# Mutational analysis of a nanobody against a bacterial LuxR-type helix-turn-helix protein

The starting design is a 125-residue nanobody (VHH) that sits on a mostly helical surface of its target, a bacterial HTH luxR-type domain-containing protein. All structures and effects described here are computed, and none comes from a measurement.

Target sequence: MDDRPAQDGGHGGHPVTEAFDELFQAYEQKIFNLVYRLVGDYEDAADLTSDTFVRALRAYDRFRGDAQPYTWLYRIALNLCKNYFRQQRHRSRVHSFSLDSPVTSEEGEVPREIEDGRAAPQQQVEAKELGGEVQKCLLALRPDFRALILLRDLQGLSYREIGSILGCSEKAVKSRLFRARAQLRDALSPYLSE

Starting nanobody: QVQLVESGGGVVQPGRSLRLSCAASGSSGKLLLAGWYRQAPGKQRELVASIIARDDSTNYADSVKGRFTISRDNSKNTMYLQMNSLKPEDTAVYYCYAMYRYYGSSGTVSSGLYWGQGTQVTVSS

Backbone model:
């Protein structure tokens, strides 16, 4: 039964569904790995990855003609992670107010590394021994420094690509990455041989 | 595996209304996004409307803002496109689409993007 209109399927032109499916298949795991290492929570990273591709599909007409459309995926993912971190701070303040009551306790900017205590104890210990110390140290960095290290050292993007994604010069990328790596090295020093 | 079936297309006069339906069946994945796109003869595909499942936020193409409304009914696994004040330039094949999330046993993220077969809408005097 051939009830599909051949002309309406766009098979004579550039069907957007095929091109987006290729981008989706090529980058879903890369985006998930980036986001997971940025936020540290598996379920939140899965949601943020899905939201990345939802927004990419909505915006695909704007970037499908670009030479490197995948850079839009990284931009969207990083923006969603920025919003995620902003929401985490608001959630912690609201939770802190609720726990402390209206008493004017100065709890301030509480570190956020405690939000990932939900993993099973055995699995958590084994994972943290292999890559857990690096992941813990990454999570202690400022999110923008964390993103720089992950884009360059995990995803293998060039300084030019990172500059395009972050909206800054290659010189700024090099300078900020140098500082980010220094902070990571300092955080890792207790876990390395003296 | 998800299957999307559109219905409600037809021929109408300018200024009239139509309601399209898109019924989903198959996979039990978590719905993330549902929407409509259209393709007129000789034109590129245009995303018309979408709705995010998590918060029901909607987005519309400028060409249909204020005239079309997307909605969904989770109990029936169906989404709708209410098309009011139809114009001849709305003539197209309308396709629904949906994106679902699946969780892999190895901890990998997996998503599926599905497209319907289309329903013809013709607005002519």

Numbering runs sequentially along each chain and follows no antibody scheme. In the binder's CDR3, Y97, M99, V109 and L113 rest against target L57, F53, A46 and F20, respectively, while S111 hydrogen-bonds to target E28. In CDR2, S50 hydrogen-bonds to target R58 and R54 forms a salt bridge with target D51. CDR1 and several framework residues complete the interface. Each variant is compared with the parent sequence, meaning the best design up to that point.

## 1. S57D

Under S57D, predicted affinity for the target goes up. The CDR2 serine only grazes target R58, whereas the aspartate forms a salt bridge with it, and the binding pose shifts. Pairing a carboxylate with the positively charged arginine probably accounts for the gain. S57D enters the parent sequence.

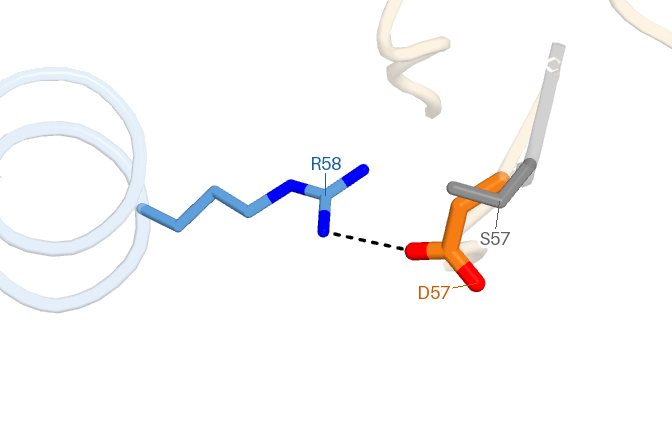
S57D beside target R58, with the old binder superposed on the new pose, the old side chain in gray, the new one in orange and the target residue in blue. Dashes in these pictures mark polar contacts in a single prediction; the discussion ignores those that don't recur across predictions.

## 2. S28N and R54L

The expected effect of S28N with R54L on affinity is strongly detrimental. Binder position 28, in CDR1, has no stable target contact as either residue. In CDR2, leucine loses the salt bridge from R54 to target D51 and makes no lasting contact in its place, and the pose moves. The lost charge pair is the likelier cause, although neither mutation is tested alone. Both are discarded.

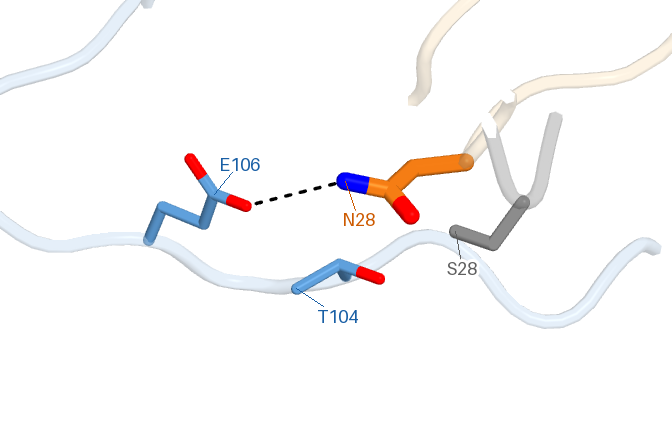
S28N with target T104 and E106, the old binder superposed on the new pose.

## 3. Y102N

The Y102N variant is predicted to associate about as readily as the parent sequence. Neither tyrosine nor asparagine at this CDR3 position engages the target consistently, which suggests that the ring contributes little to the interface. Y102 stays.

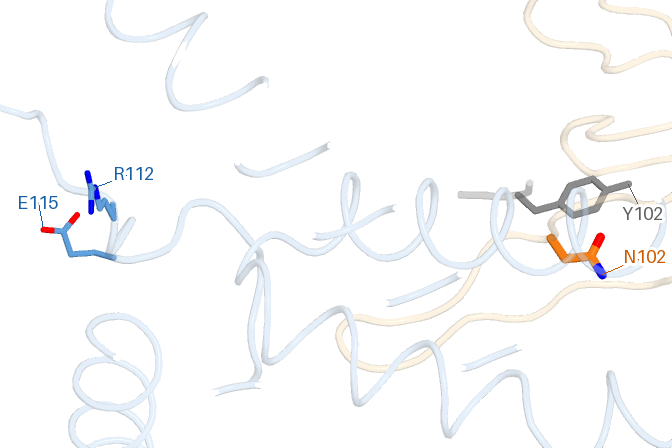
Y102N with target R112 and E115.

## 4. V109P

Introduced into the binder, V109P leaves computed affinity roughly conserved. In CDR3, valine lies against target E28, F32 and A46 and makes a backbone hydrogen bond to target Q29. Proline, which has no backbone NH, lacks that bond and meets target F32, Y42 and A46 in a shifted pose. The rearranged nonpolar packing may offset the loss. The mutation is not carried forward.

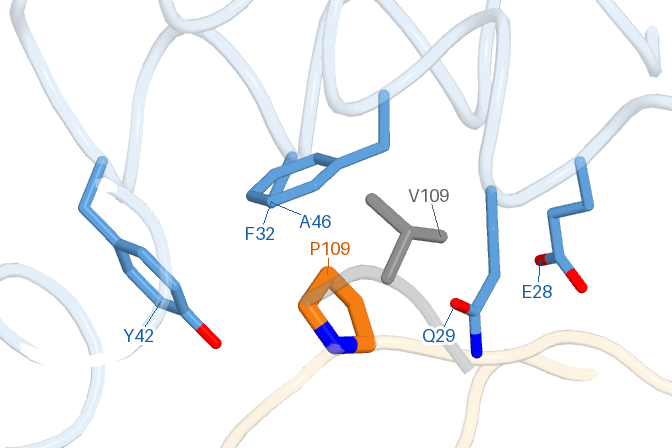
V109P among target E28, Q29, F32, Y42 and A46.

## 5. I52T and V109L

Under I52T and V109L together, modelled affinity rises. In CDR2, threonine retains only marginal contact with target V54 and R58, both of which isoleucine packs against. In CDR3, leucine keeps the backbone bond to target Q29 and the contacts with target F32 and A46, while exchanging target E28 for T49.

The pose also shifts: binder Y37 gains a hydrogen bond to target H14, binder L113 reaches target L57, and binder W115 loses a hydrogen bond to target D21. The longer leucine may fill its site better, but the benefit cannot be assigned to either mutation alone. Both join the parent sequence.

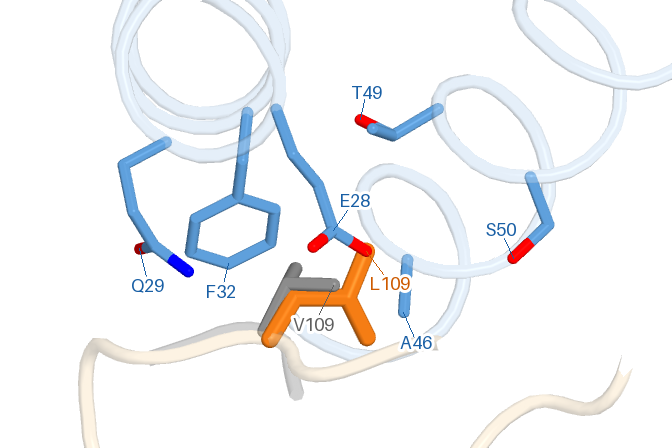
V109L among target E28, Q29, F32, A46, T49 and S50.

## 6. N59M

Little or no effect on affinity is expected from N59M. In CDR2, methionine lies against target R58, which asparagine only brushes. Elsewhere, binder Y37 moves its hydrogen bond from target H14 to the backbone of target L57, and binder W115 regains its bond to target D21. Binder L47 and Y95, however, lose their packing with target R58 and H14, respectively. The changes appear to cancel, and N59 is retained.

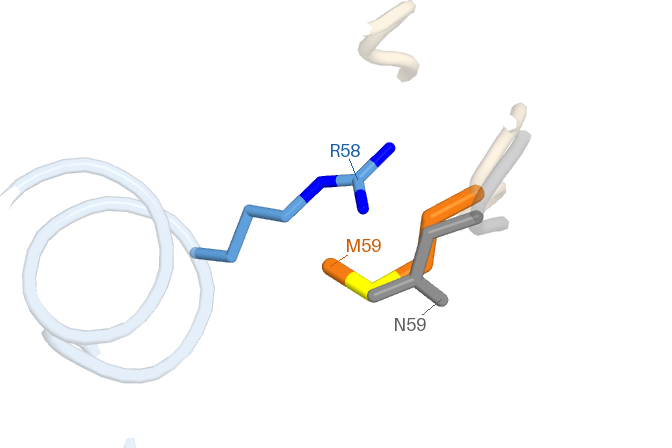
N59M beside target R58.

## 7. S50V

The S50V variant is predicted to associate far less readily than the parent sequence. The CDR2 serine hydrogen-bonds to target R58, while valine, lacking a hydroxyl, merely rests against it. The pose shifts, and hydrogen bonds are lost from the binder's D57 backbone to target R58 and from binder Y37 to target H14. A small polar residue here seems to help organize the contacts around the arginine. The serine stays.

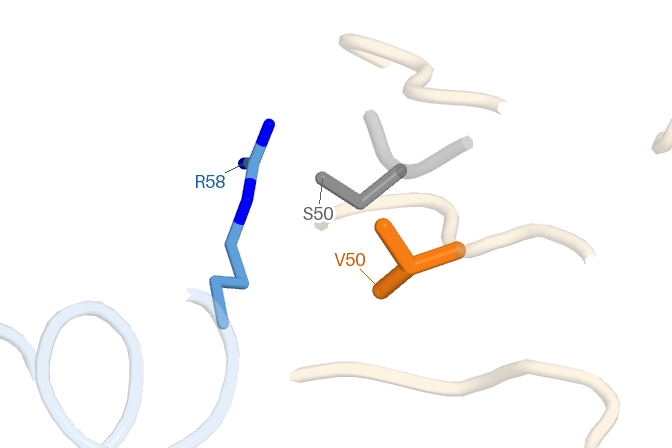
Binder mutation S50V beside target R58.

## 8. G112K

Introduced into CDR3, G112K gives an improved predicted affinity. Glycine makes only glancing contact with target F24, and lysine does little more with target D21 and F24, so direct contacts do not explain the result. Elsewhere, binder K30 gains a salt bridge with target D47 and binder M99 gains packing with target F20 and F24, although binder L47 leaves target R58. Replacing a flexible glycine may settle the loop, and a positive charge may suit the acidic surroundings. G112K is carried forward.

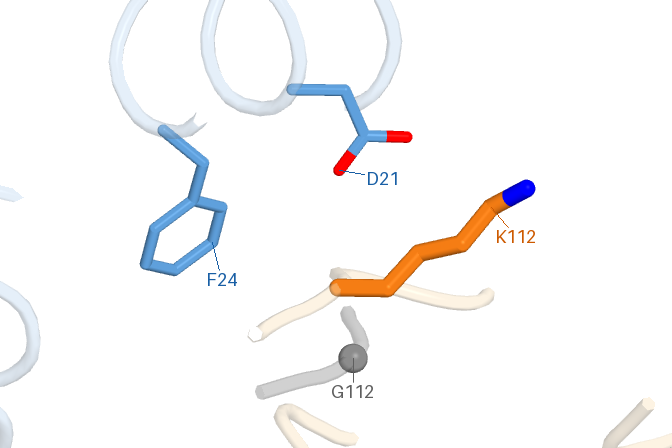
G112K near target D21 and F24.

## 9. L113I

Under L113I, computed affinity goes down. The CDR3 leucine contacts target T17, F20 and L57, and its backbone hydrogen-bonds to target D21. Isomeric isoleucine keeps only F20 of these and adds target F24. The salt bridge from binder K30 to target D47 also disappears, as does the packing of binder R45 and M99 with target P15 and F20, respectively. Since both side chains are hydrophobic, shape is the probable cause. The parent sequence is unchanged.

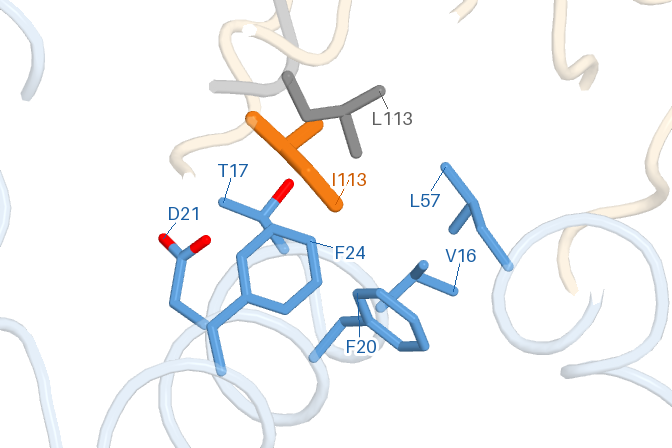
L113I among target V16, T17, F20, D21, F24 and L57.

## 10. S110E and S111D

The predicted effect of S110E with S111D on affinity is severely detrimental. In CDR3, position 110 only skims target E28 as either residue. Aspartate at 111 preserves the contact with target F24 and the backbone bond to target E28, and adds a hydrogen bond to target S50. However, it replaces serine's side-chain bond to E28 with a closely placed negative charge.

Binder K30 also loses its salt bridge and binder M99 some packing, despite new contacts from binder Y37 and R101. Repulsion from target E28 is a plausible explanation, though the mutations are not tested separately. Neither is kept.

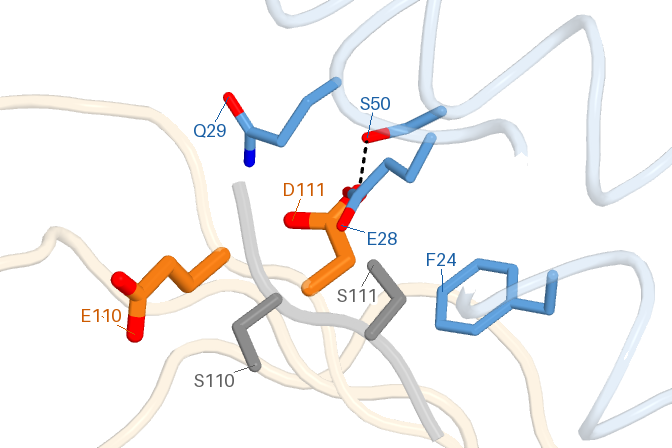
S110E and S111D with target F24, E28, Q29 and S50.

## 11. G107W

The G107W variant is modelled as associating much less readily than the parent sequence. The backbone of this CDR3 glycine hydrogen-bonds to target Y42. Tryptophan loses that bond and instead meets target E113 and I114 in an altered pose. Binder R45 parts from target P15, and binder M99 from target F20 and V54. The bulky ring may be incompatible with the loop geometry that glycine allows. G107 is retained.

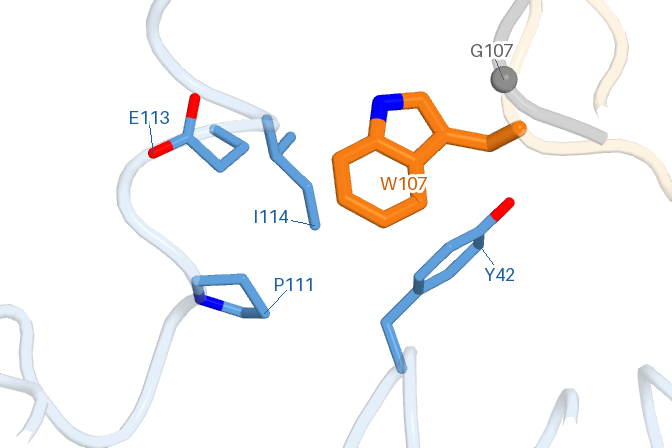
G107W with target Y42, P111, E113 and I114, the old binder superposed on the new pose.

## 12. L32T

Introduced into CDR1, L32T gives a predicted affinity that is essentially conserved. Threonine sits against target S50, as leucine does. Binder R54 gains contact with target D47, while binder K30, Q44 and M99 lose their links to target D47, R64 and V54, respectively. These losses carry no clear penalty, which cautions against reading much into any one of them in other variants. L32 stays.

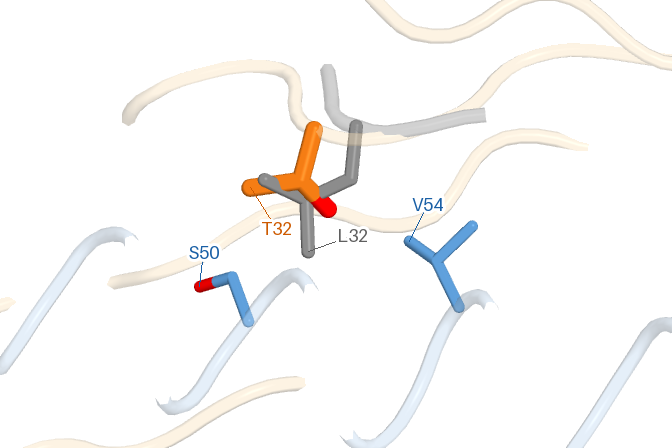
L32T beside target S50 and V54.

## 13. Y103I

Under Y103I, expected affinity holds about steady. The CDR3 tyrosine packs against target Y42 and hydrogen-bonds to target E43, whereas isoleucine scarcely reaches Y42. Binder W115 gains contact with target P15, and binder T108 loses contact with target Q29. The tyrosine's interactions appear dispensable or compensated, but the mutation is not adopted.

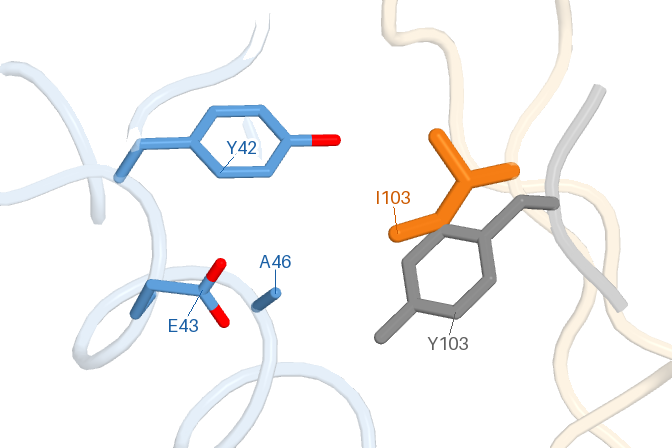
Y103I with target Y42, E43 and A46.

## 14. L109I and L113T

The computed effect of L109I with L113T on affinity is detrimental. Isoleucine at binder position 109 keeps target E28, F32 and T49, loses A46 and makes a backbone bond to Q29. Threonine at binder position 113 gives up the packing with target T17, F20 and L57, and the backbone bond to target D21 fades to a marginal contact.

In the shifted pose, binder M99 loses target F20, F53 and V54, although binder L47 regains target R58 and binder R54 pairs with target D47. Lost hydrophobic packing around position 113 is the likelier cause, but this variant does not isolate it. Both leucines remain.

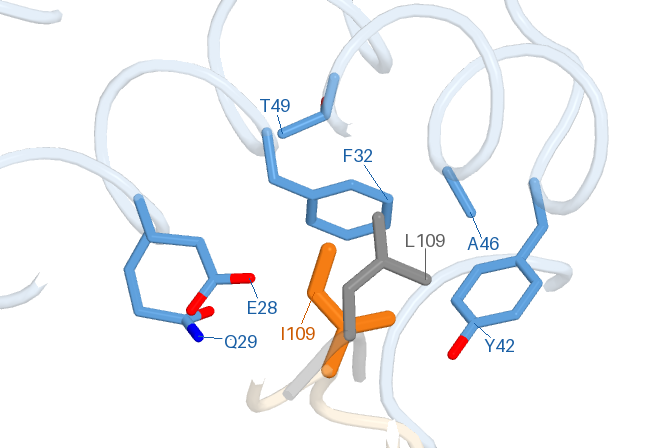
L109I among target E28, Q29, F32, Y42, A46 and T49.

## 15. L113F

The L113F variant is predicted to associate less readily than the parent sequence. Phenylalanine retains target T17 and L57 but loses leucine's contact with target F20 and its backbone bond to target D21. Binder M99 also withdraws from target F20, F53 and L57. As with isoleucine, hydrophobicity seems insufficient without leucine's shape. The mutation is discarded.

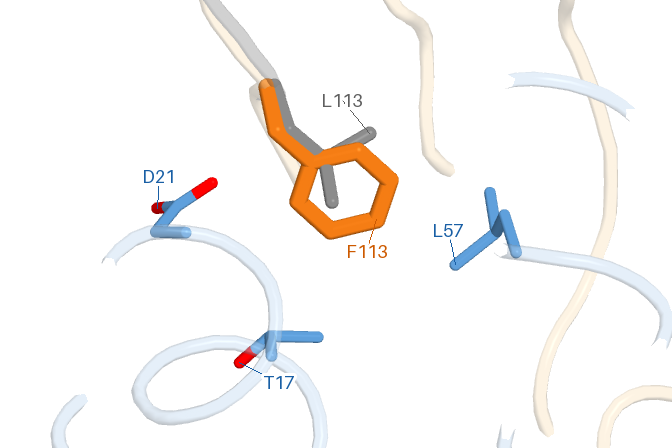
L113F with target T17, D21 and L57.

## Final design and interface requirements

The best design carries I52T, S57D, V109L and G112K. It is predicted to bind far better than the starting nanobody, and its interface is modelled with confidence.

Final sequence: QVQLVESGGGVVQPGRSLRLSCAASGSSGKLLLAGWYRQAPGKQRELVASITARDDDTNYADSVKGRFTISRDNSKNTMYLQMNSLKPEDTAVYYCYAMYRYYGSSGTLSSKLYWGQGTQVTVSS

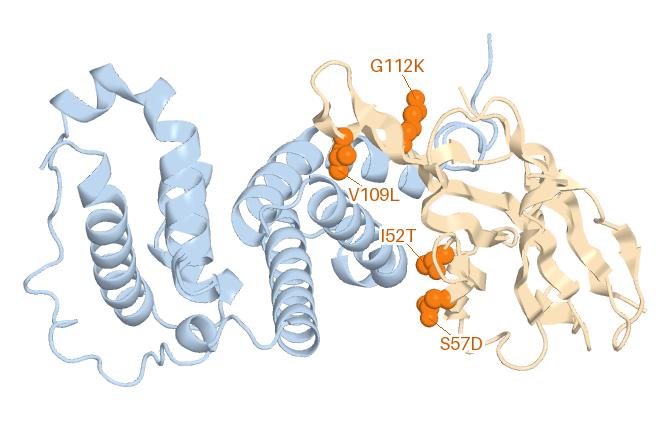
The final complex, with the target in pale blue, the binder in pale orange and the side chains that differ from the start as orange spheres.

The predictions favor a binder that covers the target's exposed nonpolar helical surface with well-fitted hydrophobic side chains. Binder M99 spans target F20, F24, F53, V54 and L57. Leucine outperforms the alternatives tried at binder position 113, and leucine at 109, introduced together with T52, lies against target F32, A46 and T49. Lysine is preferred to glycine at binder position 112, perhaps for indirect reasons.

Around this core, the predictions favor complementary polar groups: binder S50 and D57 for target R58 and, on the evidence of paired mutations, binder R54 for target D51 and a neutral S111 for target E28. Binder positions 32, 59, 102 and 103 tolerate the substitutions tried without clear gain. The binder changes predicted to be worth avoiding are valine at 50, a bulky replacement for G107, a differently shaped side chain at 113 and, probably, loss of the positive charge at 54 or addition of acidic residues at 110 and 111.